Substitutions in a minibinder against a Xylariales Ecp2 domain protein

The target, an Ecp2 effector domain-containing protein from Xylariales: MQPTTLFFAAFTALVAGTTNAAAIQQPRDGARIAQFRVWSASGCSELNQGYFKVEESDVGACNNLTAYVPSPGAKSAMLEQLNYPAAEGCSLDIFTDETCSDGRRALSSLRACEDAPVEEGGDSWGSWQVLCNKPGDV

The starting binder, 93 residues long: QHFFRGNFTPEQREFLERLVELAKSSGRVDPSSPEYQRAMRLVEQHAADFIEDYEQGEGLSPEERARDAAYNVFMLFLNNPDEAEELADEFVA

The predicted pose of the binder on its target:
């Protein structure tokens, strides 16, 4: 049983780009909030393109989907996981633009398929954002 | 079967191979189908992501990470969350 003790992620990961290094850039308190999946066809059935992990380090930032989903883009999306307690007080939204401004749709129901609006000239889901409000006082 | 050569340790490769073997032997997917072949290409293309899911994930137990990585691989083959969850549970049982 040989662990992956070789630094290879540090050296050879430079070859795999900075994505893997960025994914481990900061320790998290173990708080994976959610996961959603995208398809390049409507209906969350054909052309499964993979998933996005939502972690506490993502809170507040607008995240580009278009950059990570091959043409013709993300035509449908589905929330697959919510992880408690980290997800408490959090909402996950997807948007048709790349800057979390237009076409907002909540990903709030597990296994519910959310098709991108077709009438908007073949729009795709273009960005996502998680916002978490921990009410300090009530 | 050694299609995960190159950038992976033997242990990482064995993990990926175990997942693919369980998907194939599950009786839930036709290995001769175009859908299976597409899923295999995606597993190969994204293997590093599945390994990362398995090896990292602060605050998750090793079993939770293994189950999560397994679910995500099985979704590529099955495209069915209920079946992928069932098979992921079997993988870590």

The site is a patch of target strands carrying Q35, R37, W39, Y51, K53 and E80, bordered by loops bearing R32, L47, N48 and R111. The binder meets it with helices 2, 3 and 4 and nearby loops. All structures and binding changes here are computed predictions, not observations. Each design modifies the best binder so far, the incumbent, and is compared with it.

The first design is Y71S, on helix 3, where the tyrosine lies against target E80 and hydrogen-bonds to it. Predicted affinity decreases sharply. Serine holds no lasting contact, the binder moves, and its N72 loses a hydrogen bond to target R37. Serine's hydroxyl probably cannot reach far enough.

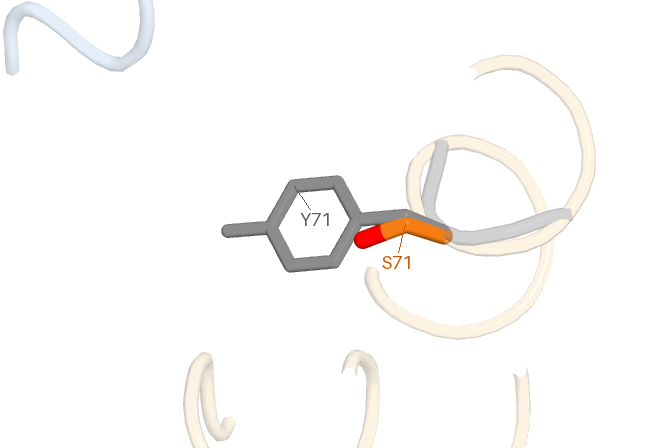
Y71S, with no target residue near enough to draw; close-ups show old side chains gray, new ones orange and target residues blue. These views use one predicted model apiece and draw its polar contacts as dashes; a bond that most other predictions lack is treated as absent in the text.

E58L replaces a loop glutamate resting against target P27. It comes out ahead in the prediction and becomes the incumbent. The binder resettles with leucine only grazing target R28 and G30, so the contacts offer little explanation.

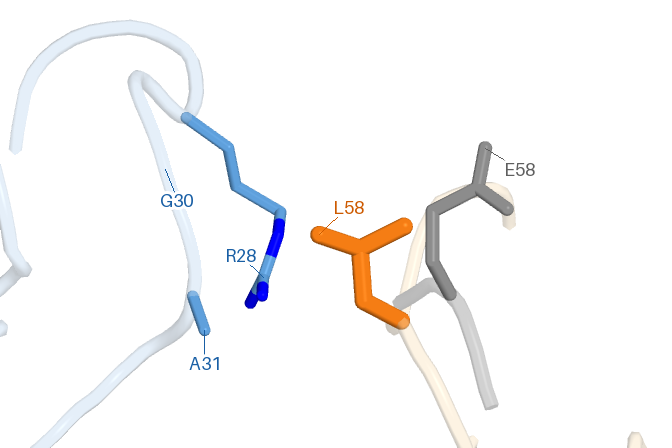
E58L beside target R28, G30 and A31.

L58F puts a ring in place of that lightly touching leucine. The design scores below the incumbent. Phenylalanine does contact target A31, but the binder is displaced, perhaps because the ring is too bulky here.

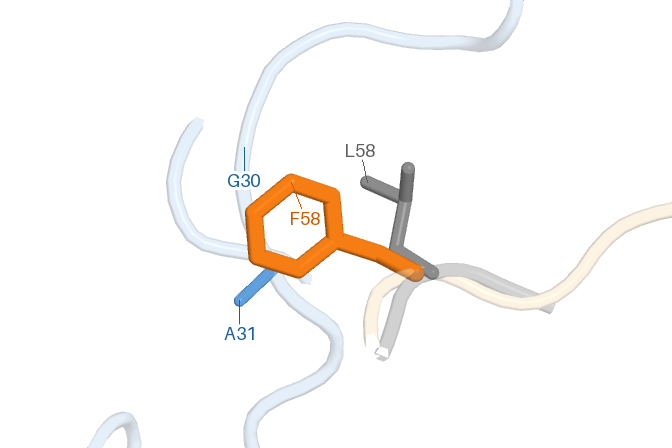
L58F with target G30 and A31.

Next come E52Q and E85R together. E52, on helix 2, has no lasting target contact, while E85, on helix 4, forms a salt bridge with target R111. The pair falls far behind in the prediction. Q52 brushes target Q26 and P27, and R85 brings positive charge up to R111. Binder M75 loses target W39, and binder N79 its bond to target N48. Repulsion is the natural suspect, though two things have changed.

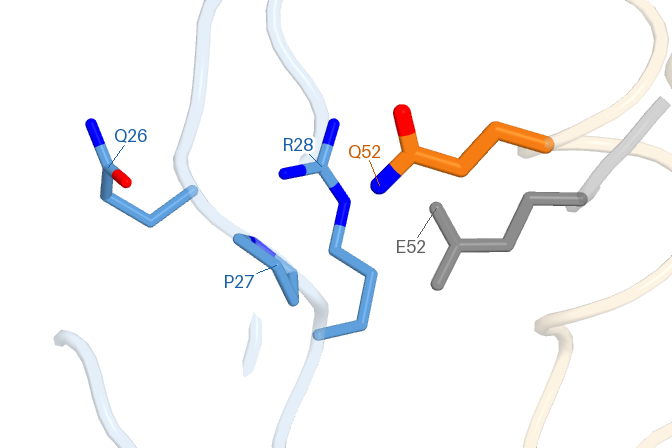
E52Q near target Q26, P27 and R28.

E85R alone changes the same partner of target R111. Predicted affinity again decreases steeply, so this substitution suffices for a large loss. Arginine faces arginine, and the binder shifts M75 off target W39. Turning attraction into repulsion likely outweighs the contacts gained elsewhere.

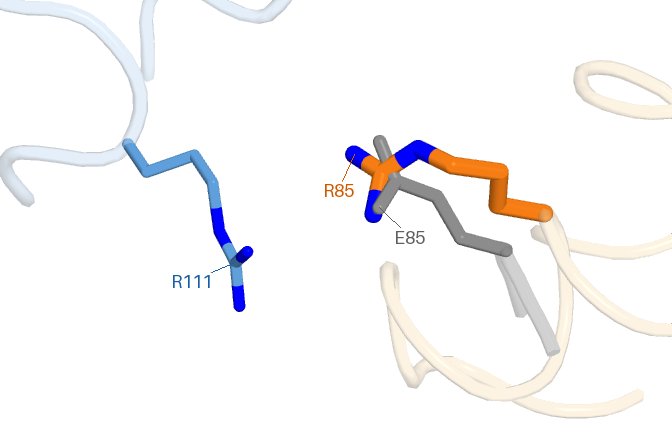
E85R and target R111.

R38M alters a helix 2 arginine that leans on target L47 and hydrogen-bonds to the backbone of target N48. It comes out behind in the prediction. Methionine keeps the L47 contact but cannot donate that hydrogen bond, which probably accounts for the cost.

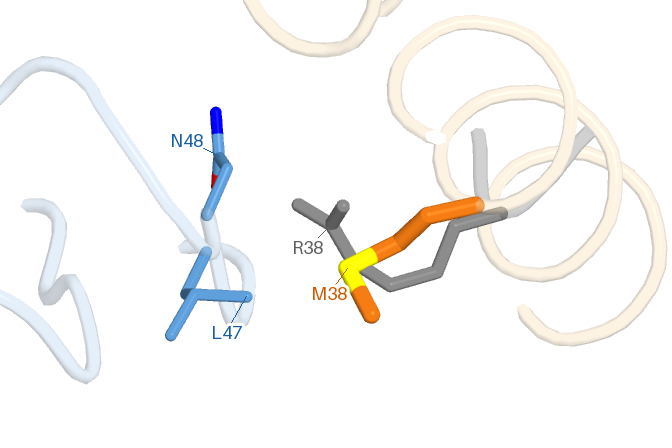
R38M with target L47 and N48.

M75Y changes a helix 3 methionine nestled against target R37 and W39, with a backbone hydrogen bond to target N48. This design scores far below the incumbent. Tyrosine keeps those contacts and adds target E80, but binder Y71 no longer lies against E80, and binder D68 loses its salt bridge to target R32. The ring seems to crowd its neighbor out.

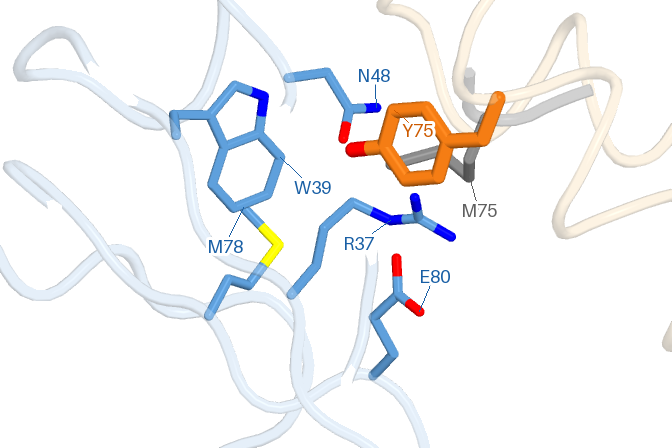
M75Y among target R37, W39, N48, M78 and E80.

F50A trims the helix 2 ring that sits against target Y51. The decrease in predicted affinity is large. Alanine hardly reaches Y51, and binder R38 loses its bond to target N48. Binder H46 and D49 move against Y51, but apparently cannot replace an aromatic partner.

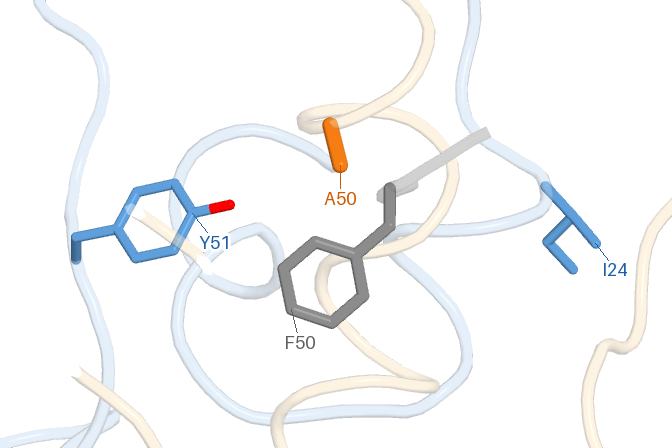
F50A with target I24 and Y51.

D68Y and M75F are combined on helix 3. D68 makes a salt bridge to target R32 and a hydrogen bond to target Q81, and M75 touches target R37 and W39. The prediction puts the pair far behind. No reliable binding arrangement emerges, so the lost charge and the added bulk cannot be told apart.

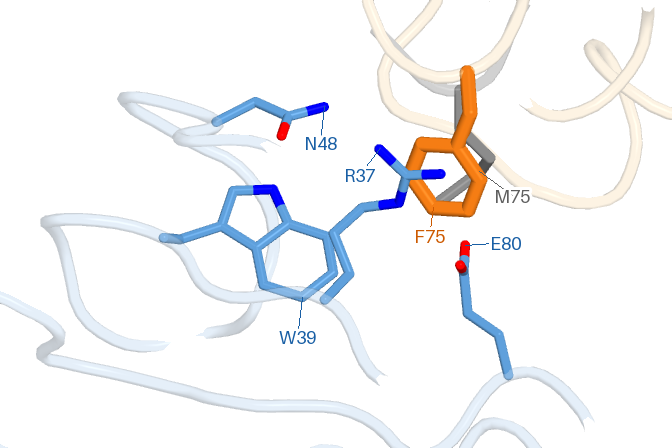
M75F with target R37, W39, N48 and E80.

R38A removes the side chain that meets target L47 and N48, and E52I accompanies it at a position without steady contact. Predicted affinity decreases. Neither new residue engages the target, and binder M75 slips off target W39. This agrees with R38M, although E52I may contribute.

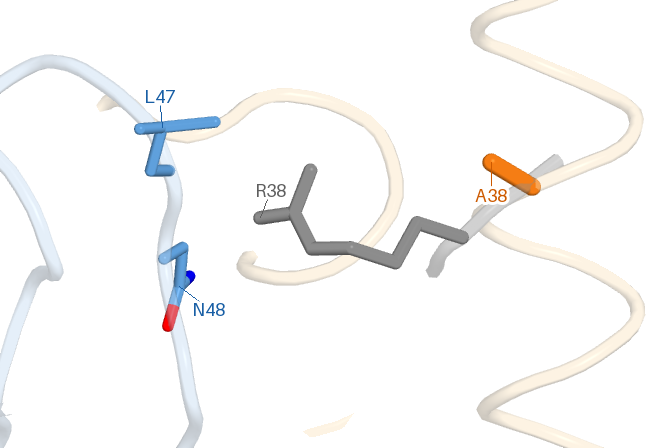
R38A beside target L47 and N48.

L42I swaps isomers on helix 2, where leucine just grazes target N48. It scores below the incumbent. Isoleucine touches N48 just as lightly, leaving the cause unclear, though binder E35 now approaches the like-charged target E46.

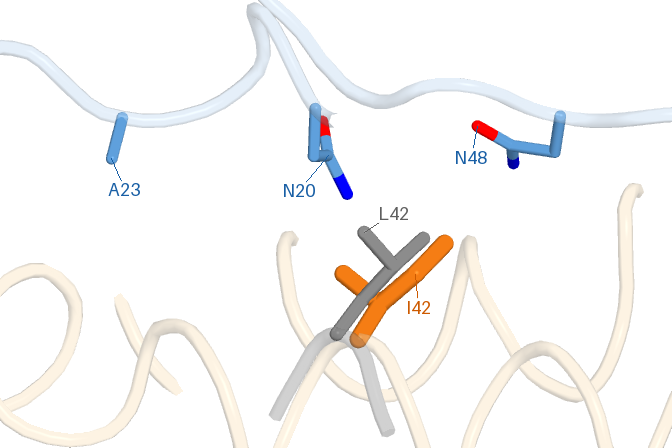
L42I with target N20, A23 and N48.

L76K puts a charge on helix 3, where leucine rests against target N48. The design lands far behind in the prediction, and its placement on the target is uncertain. Burying a lysine at this spot could be costly, but there are no dependable contacts to confirm it.

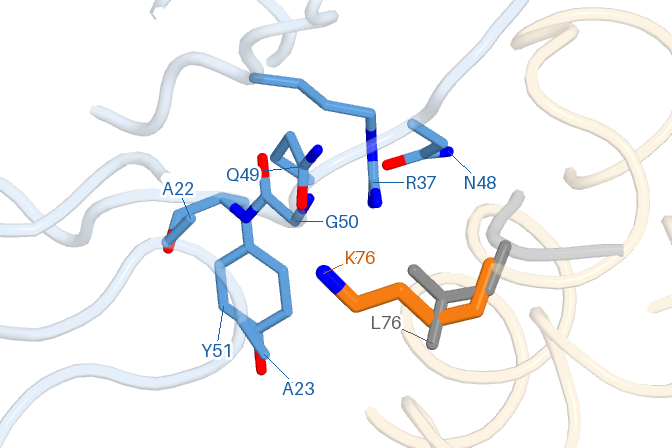
L76K overlaid on the incumbent's complex, near target R37, N48, Q49, G50 and Y51.

Y71M tries a flexible, nonpolar replacement for the tyrosine bonded to target E80. Predicted affinity decreases greatly. Methionine only skims target R111, while hydrogen bonds from binder D53 to target Y51 and binder N72 to target R37 disappear. Taken with Y71S, this suggests that neither a hydroxyl nor hydrophobic length is enough alone.

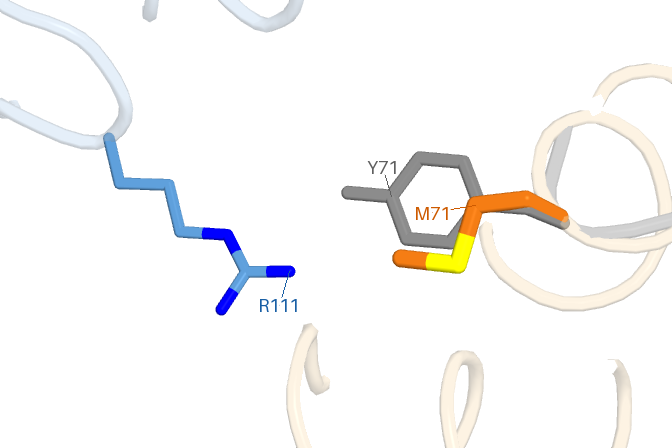
Y71M near target R111.

D53Y and Y71K are tested together. On helix 2, D53 hydrogen-bonds to target Y51 and pairs with target K53, while Y71 holds target E80. The design scores far below the incumbent. The model cannot place it convincingly, and with both polar anchors changed, neither can be singled out.

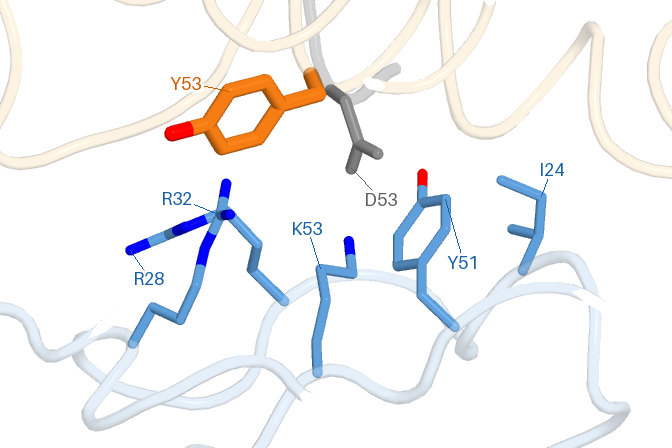
D53Y overlaid on the incumbent's complex, with target I24, R28, R32, Y51 and K53.

Y71W and E85K replace the partners of target E80 and R111, respectively. Together they come out far behind in the prediction. Tryptophan still lies against E80 but makes no hydrogen bond, and lysine has no steady partner. Either loss could matter, and binder M75 also leaves target W39.

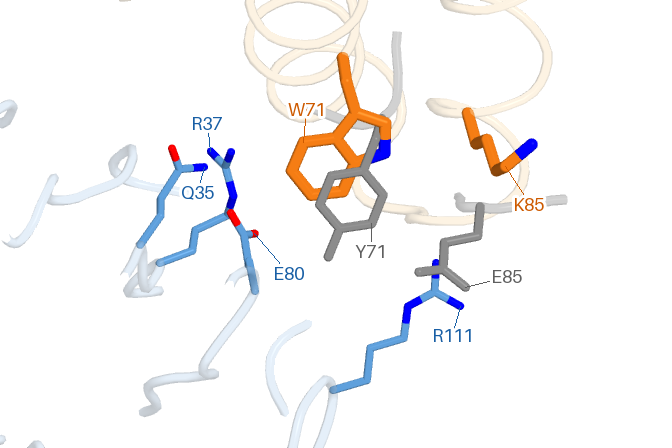
Y71W and E85K with target Q35, R37, E80 and R111.

I51M changes a helix 2 residue with no lasting target contact. Predicted affinity increases, and this becomes the incumbent. Methionine makes no steady contact either, but binder D53 gains a salt bridge and a backbone hydrogen bond with target R32, and binder Q56 settles against target R28. The effect is presumably indirect, perhaps through how helix 2 is seated.

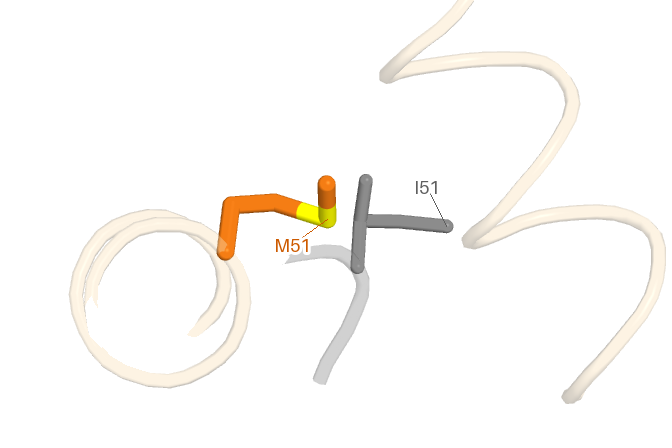
I51M, with no target residue near enough to draw.

L42F and Q56E both lie on helix 2, where L42 brushes target N48 and Q56 hydrogen-bonds to target R28. The pair scores above the incumbent and is kept. F42 lies across target Q49 and G50, where the absence of a glycine side chain may leave room for a ring. E56 trades R28 for a salt bridge to target R32, though it also nears the acidic target E55. Either substitution, or both, could supply the gain.

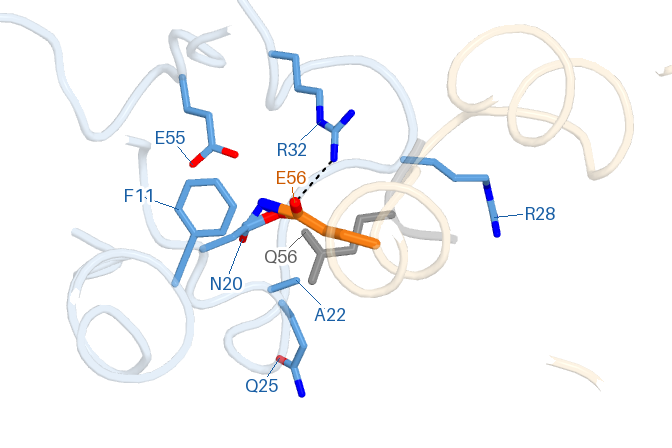
Q56E amid target residues including R28, R32 and E55.

That design is the best overall, carrying L42F, I51M, Q56E and E58L. It comes out far ahead of the start in the prediction, with a confidently modelled interface.

Its sequence: QHFFRGNFTPEQREFLERLVELAKSSGRVDPSSPEYQRAMRFVEQHAADFMEDYEEGLGLSPEERARDAAYNVFMLFLNNPDEAEELADEFVA

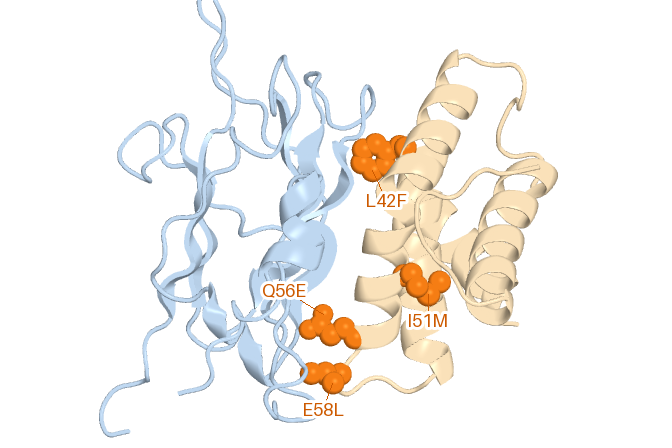
The final complex, with the target pale blue, the binder pale orange and side chains changed from the start as orange spheres.

The predictions favor a binder that answers this target's basic residues with acids: E85 and D82 at target R111, and D53, E56 and D68 around target R32 and K53. Only position 85 is tested alone, and reversing its charge is heavily penalized. In the middle of the site they favor tyrosine at 71 for target E80, phenylalanine at 50 for target Y51, and flexible methionine at 75 for target R37 and W39. Around target N48 they prefer arginine at 38 and leucine at 76, while binder N72 and N79 supply hydrogen bonds that are never probed directly.

The predicted gains come from outside those anchors: methionine at 51, leucine at 58, and phenylalanine at 42 paired with glutamate at 56. The changes to avoid are shrinking the aromatic anchors, giving up the hydrogen bonds at 38 or 71, placing positive charge at 76 or 85, and fitting rings at 58 or 75, where an extra contact still comes with lower predicted affinity.